The target was the regulatory protein ArsR from Actinomycetota: MAADLVFGALADPVRREILTILAEHDECSAGEVAKRVRSVGRSAVSTHLKVLKLAGLVVERKEGRFRYYSLDSAGPVREVLGFLHDLFQTSLDDLKSSAEARTRARKADTHGHHESDESRRVS

The starting design was a 73-residue minibinder: NEEEEEEEEEIIERFIERLKKRYIELQDLYKRVDPNSSEHKRILELLKKIEILLDFLSDGGRRVFAELFFRRR

In silico complex, binder last:
């Protein structure tokens, strides 16, 4: 559920551009973001920032009537790590990791040396 | 510095390669799993999220990804 919000936010190229701007400039107001956005979706930057905030990708700091946005490095980590865990722990692991490990071993170890692999075991 | 940035780029490139490889594996499995099973739906969700992540990383998102997920905060 929470990971779906993160990936939904990342699916939009305008929001990805906004995140890049915030990575480059540390902290920006909505107006500063709008000046830097180059894609045709420049309008509605405030709405995009709200989506990013809801997904936990940006933090809003209020100073009087002004709002400033920056990347939230603490917000999405747990959800994305959960996704990566699921990605590499799927039952697919039994099938593909065995096949992939054999393929990698053939490329790395046995490049034409099939018969000698067992007797060349050294520390 | 330049060495640290090059190392981070290499780490991200290897991560992207692993994502692409897993994506192909999941596509192959998706074709063989019962379309009405919960496994089929779960694989589709993983495929879609990998697609989003790969698009993000190809669309200038590598620095953002490093800031959010690999670097200290």
């Amino acid at each position: 559920m929470a990971a779906d919000l993160v990936f939904g936010a990342l699916a939009d190229p305008v929001r990805r551009e906004i995140l890049t701007i915030l990575a480059e400039h540390d902290e920006c107001s909505a107006g500063e973001v709008a000046k830097r956005v180059r894609s045709v979706g420049r309008s509605a930057v405030s709405t995009h920032l709200k989506v990013l905030k809801l997904a936990g990708l940006v933090v809003e700091r209020k100073e009087g009537r002004f709002r400033y946005y920056s990347l939230d490095s603490a917000g999405p980590v747990r959800e994305v790590l959960g996704f990566l865990h699921d990605l590499f722990q799927t039952s697919l692991d039994d099938l593909k990791s065995s096949a992939e490990a054999r393929t990698r071993a053939r490329k790395a170890d046995t490049h034409g040396h099939h018969e000698s692999d067992e007797s060349r075991r050294v520390s | 510095n330049e060495e640290e940035e090059e190392e981070e780029e290499e780490i991200i490139e290897r991560f992207i390669e692993r994502l692409k490889k897993r994506y192909i594996e999941l596509q192959d499995l998706y074709k063989r799993v019962d379309p009405n099973s919960s496994e089929h739906k779960r694989i589709l969700e993983l495929l879609k999220k990998i697609e989003i992540l790969l698009d993000f990383l190809s669309d200038g998102g590598r620095r953002v990804f490093a800031e959010l997920f690999f670097r200290r905060r």

The site was mostly helical and largely hydrophobic. Binder helix 1 lay against target L84, L87, F88, L92 and L95, while helix 2 crossed target F7, L10, A11 and F83. The following loop passed target R16, and helix 3 reached from target L19 and T20 to V77 and V80. None of these binders was made or assayed, so all structures and effects on binding are predictions.

The first design carried F15L in helix 1, where the phenylalanine rested on target L84. Predicted affinity increased over the start. Leucine kept L84 and also reached target F88, suggesting that a branched side chain fitted this patch better than a flat ring. Elsewhere, binder I43 met target L95, while binder L29 and R42 left target L92 and D86, respectively. F15L was carried forward as the incumbent, the best design so far.

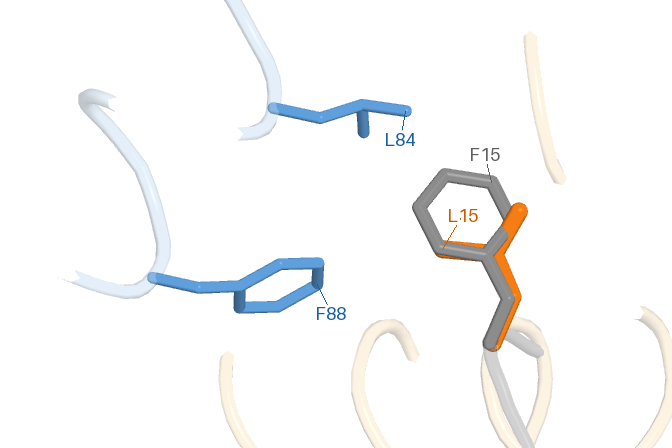
F15L beside target L84 and F88, with the old binder overlaid on the new pose, the old side chain gray, the new one orange and target residues blue. Each close-up shows one of several predicted models, with close polar atoms joined by dashes; a bond that most other predictions lack is treated as absent in the text.

R32E reversed a charge in helix 1, where the arginine's backbone hydrogen-bonded to target T103. It was predicted to be neutral and was not kept. The glutamate formed a salt bridge with target K96, and hydrogen bonds appeared elsewhere to target T90 and S98. Such polar contacts may barely repay the cost of displacing water.

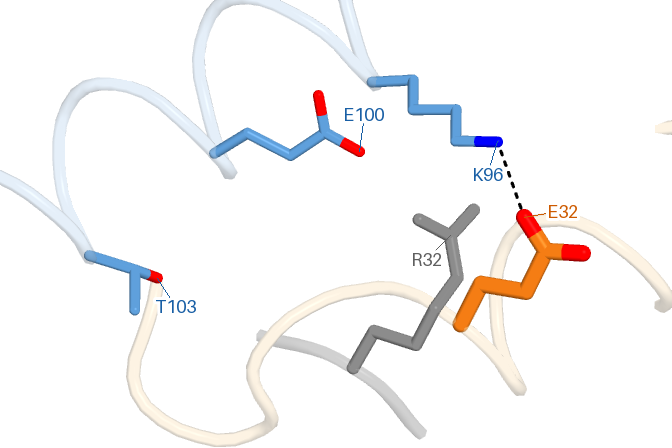
R32E with target K96, E100 and T103.

Next came R22W. This helix 1 arginine lay across target L87, F88 and L92 and hydrogen-bonded to the L87 backbone. The mutant was a poorer predicted binder. Tryptophan kept those neighbors and added target T90 but gave up the hydrogen bond, which the extra bulk probably could not replace.

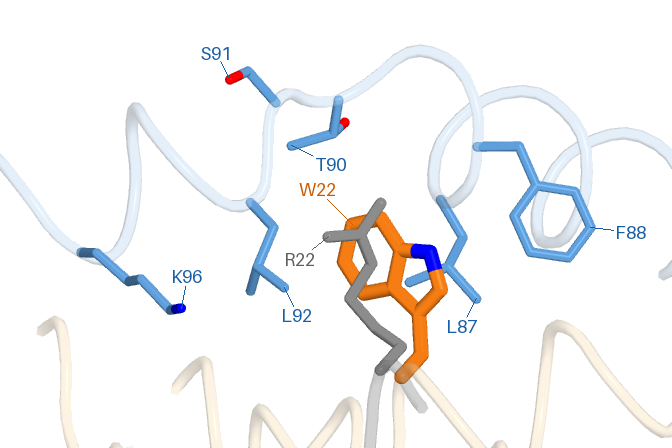
R22W among target L87, F88, T90 and L92.

In helix 2, E39P replaced a glutamate that touched target L95 and paired with target R102. Predicted affinity held steady, and the incumbent stayed. Proline sat against target S98 and A99 instead, so the salt bridge seemed dispensable. Proline is often tolerated near the start of a helix, which may have applied here.

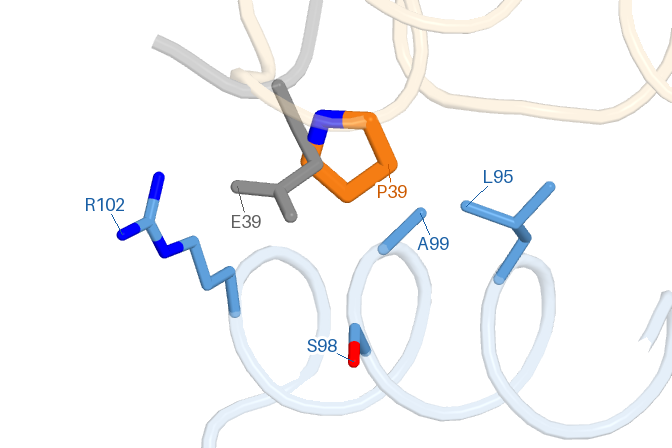
E39P with target L95, S98, A99 and R102.

D59F changed the loop aspartate that formed a salt bridge with target R16. It was predicted to diminish binding. Phenylalanine found no lasting partner on the target, so the binder had apparently surrendered a charge pair for nothing in return.

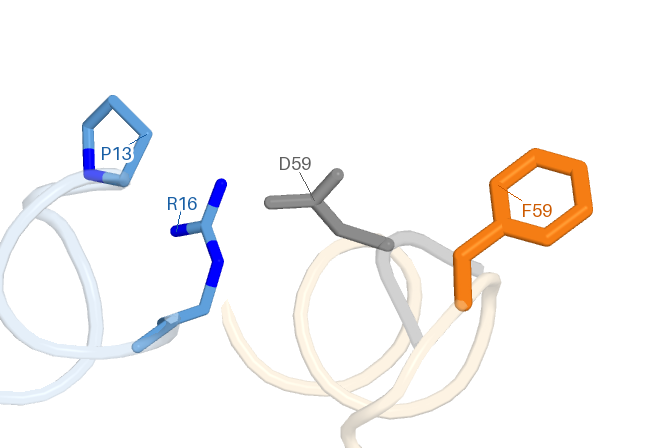
D59F near target P13 and R16.

In the same loop, G60H replaced a glycine that only grazed target T20. The result was a predicted loss. Histidine settled against T20, so the contacts did not explain it. Possibly the loop needed backbone angles that glycine adopts most easily.

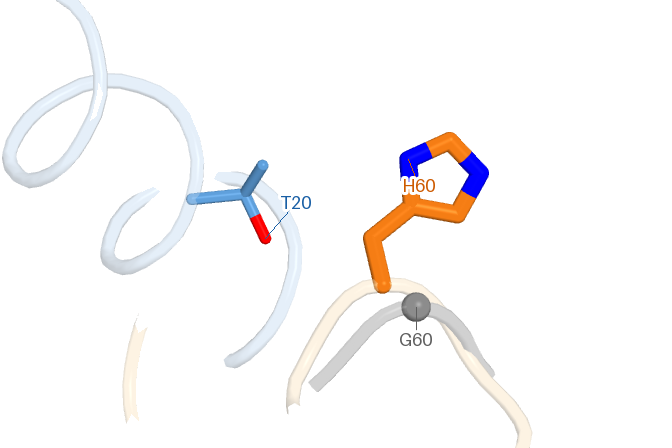
G60H next to target T20.

F69Y added a hydroxyl to the helix 3 ring that nestled against target V77, V80 and L81. Predicted affinity decreased. Tyrosine held only L81, perhaps because its polar tip was hard to accommodate among hydrophobic side chains and shifted the ring off the valines.

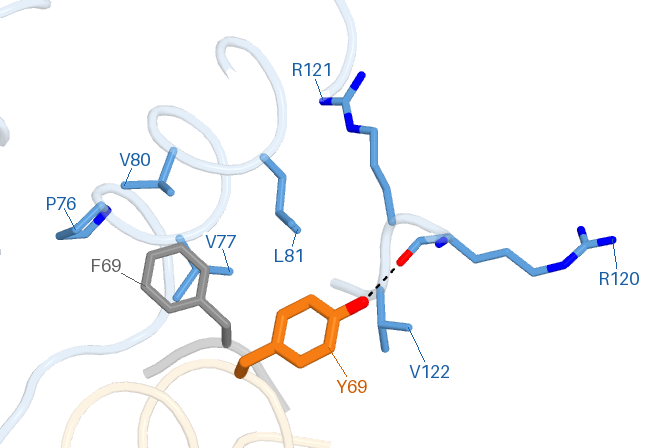
F69Y with target P76, V77, V80 and L81.

D59N swapped the loop aspartate paired with target R16 for its uncharged amide. This was predicted to be deleterious. Asparagine made no stable target contact, and although binder D55 took over the bridge to R16, that did not make up the difference. Together with D59F, this pointed to a need for negative charge at position 59 itself.

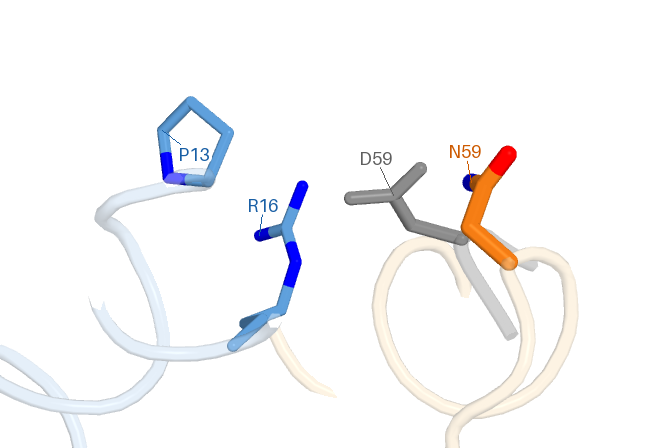
D59N near target P13 and R16.

K49I altered a helix 2 lysine that lay along target F7 and F83 and formed a salt bridge with target D4. It gave a poorer predicted binder. Isoleucine kept the aromatic neighbors but could not pair with D4, and other contacts lapsed, including binder L53 with target F83. Lysine probably suited this spot by offering both a greasy stem and a charged tip.

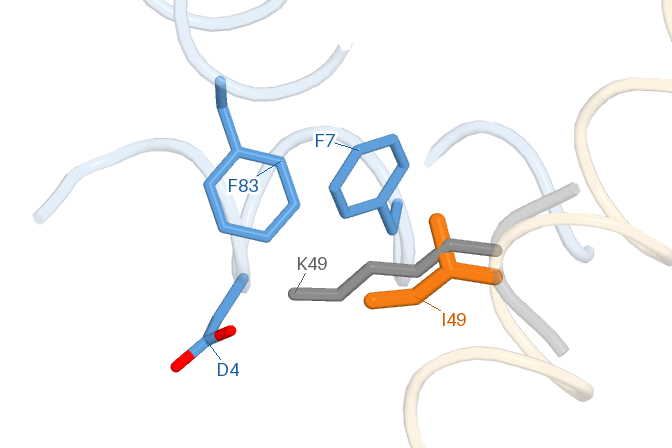
K49I with target D4, F7 and F83.

In helix 3, E67M replaced a glutamate resting on target A23 and L71. Predicted binding was essentially unchanged, so the mutation was set aside. Methionine touched the same residues, while binder V64 traded target T20 for L71. The contact at position 67 seemed to rely on side-chain carbons, which either residue could supply.

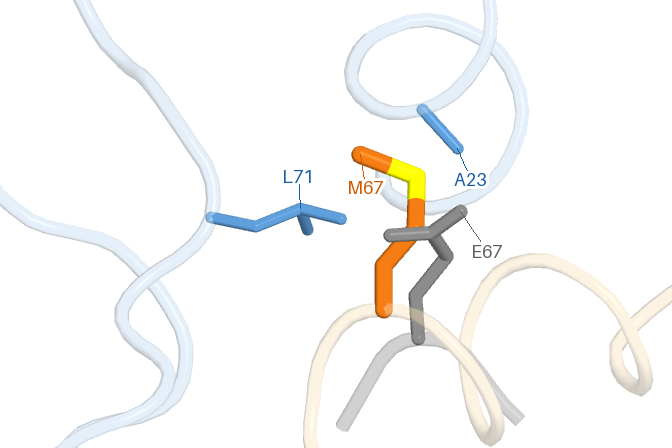
E67M beside target A23 and L71.

L46F enlarged a helix 2 leucine whose only partner was target F83. It was predicted to boost binding. Phenylalanine kept F83 and extended to target D86, L87 and T90, likely covering surface that leucine had left open. Polar contacts also formed, from binder R22 to the target T90 backbone, binder E39 to target S98, and binder R42 to target D86. F15L+L46F became the incumbent.

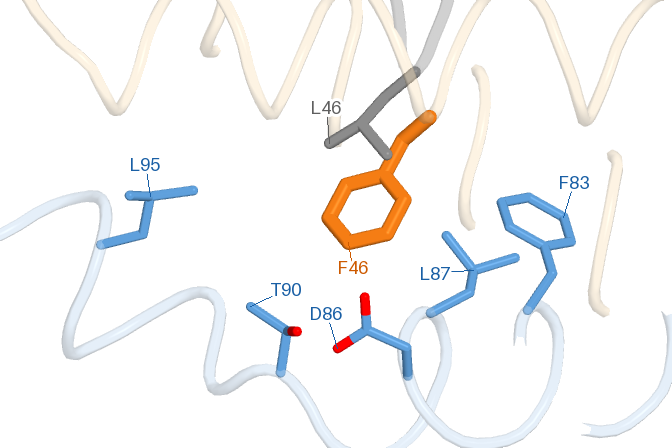
L46F among target F83, D86, L87, T90 and L95.

On that background, E39Q neutralized the glutamate that touched target L95, hydrogen-bonded to S98 and paired with R102. Predicted affinity stayed level, leaving the incumbent in place. Glutamine preserved the L95 and S98 contacts without the salt bridge. As with proline, the charge here appeared to matter little.

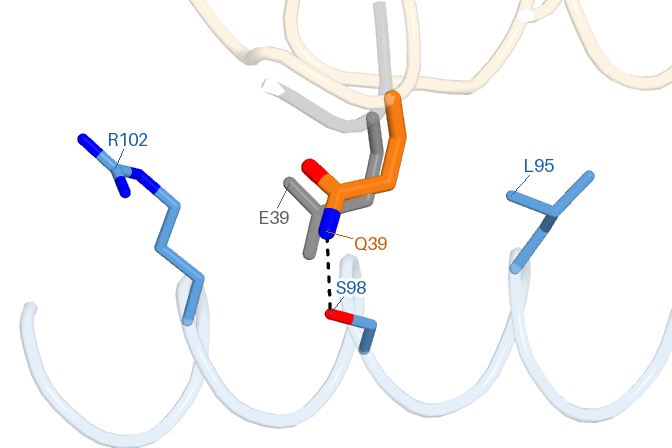
E39Q with target L95, S98 and R102.

R63K exchanged one basic residue for another in helix 3, where arginine leaned on target A23 and E24. The swap was predicted to be neutral and was not adopted. Lysine made the same contacts, suggesting that nothing there required arginine's guanidinium group.

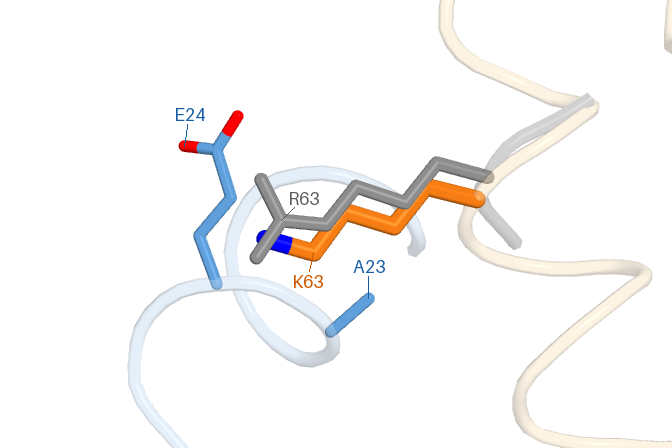
R63K beside target A23 and E24.

F69M put a flexible hydrophobic chain in place of the ring lying on target V77, V80 and L81. This brought a predicted loss. Methionine reached all the same residues, so the contacts alone gave no explanation. A rigid, flat ring may have filled the space more snugly and lost less freedom on binding.

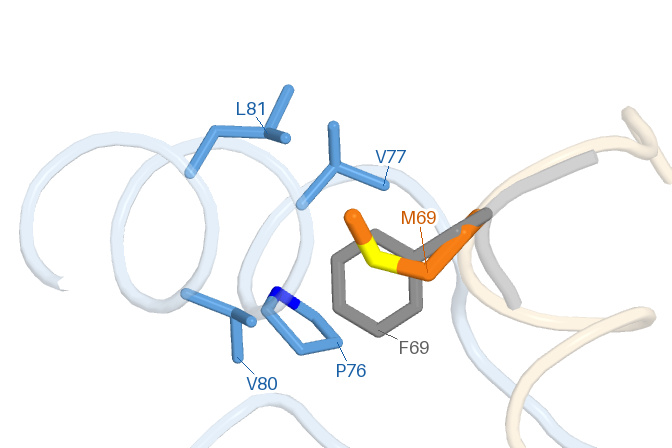
F69M with target P76, V77, V80 and L81.

F69L replaced the same ring, against target V77, V80 and L81, with a shorter, branched side chain. Predicted affinity decreased sharply. Leucine retained only L81, and binder V33 and I50 also lost touch with target A99 and F83, respectively. It was probably too short to span the patch, and the distant losses hinted at a shift of the whole binder.

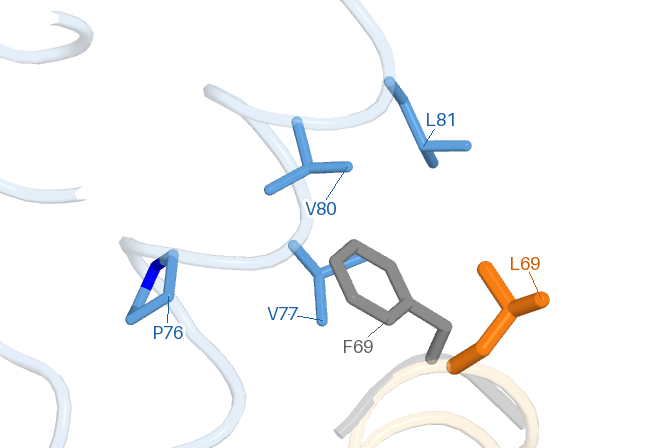
F69L with target P76, V77, V80 and L81.

R63G removed the side chain that leaned on target A23 and E24. The design was neither a better nor a poorer predicted binder, and the incumbent remained. Glycine made no persistent contact with the target. Taken with R63K, this implied that the side chain contributed little.

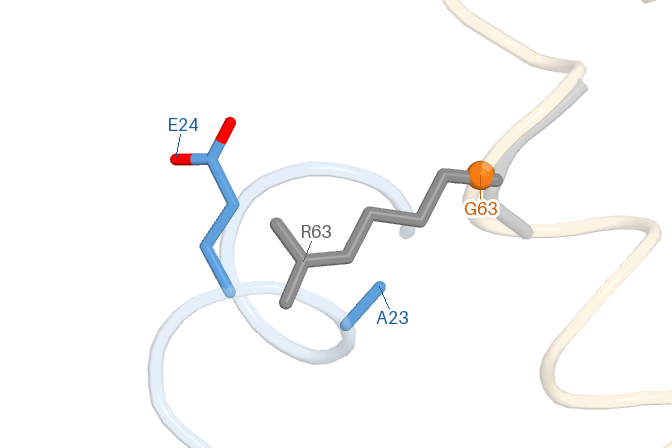
R63G beside target A23 and E24.

The best design overall was F15L+L46F, a far better predicted binder than the start, with a confidently modelled interface: NEEEEEEEEEIIERLIERLKKRYIELQDLYKRVDPNSSEHKRILEFLKKIEILLDFLSDGGRRVFAELFFRRR

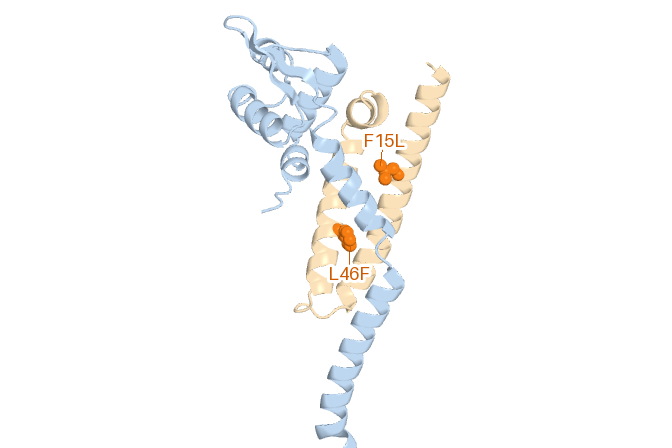
The final complex, with the target pale blue, the binder pale orange and the side chains of F15L+L46F as orange spheres.

For this target, the predictions favored hydrophobic side chains matched in shape to each patch. Binder position 15 did better with leucine against target L84 and F88, and position 46 with phenylalanine across target F83, D86, L87 and T90. Position 69 favored phenylalanine on target V77, V80 and L81, with tyrosine, methionine and especially leucine all predicted to diminish binding. Binder I52, L53 and F56 covered the patch around target F7 and L10, though they were never varied.

Around that core, the predictions favored arginine at binder position 22 to hydrogen-bond with the target backbone, lysine at 49 to pair with target D4, aspartate at 59 to pair with target R16, and glycine at 60 in the loop. The changes to avoid were tryptophan at 22, loss of charge at 49 or 59, and histidine at 60. Binder positions 32, 39, 63 and 67 accepted the substitutions tried with no clear predicted gain or loss, so a salt bridge or an extra contact in a model was not enough to show that a position carried the interface.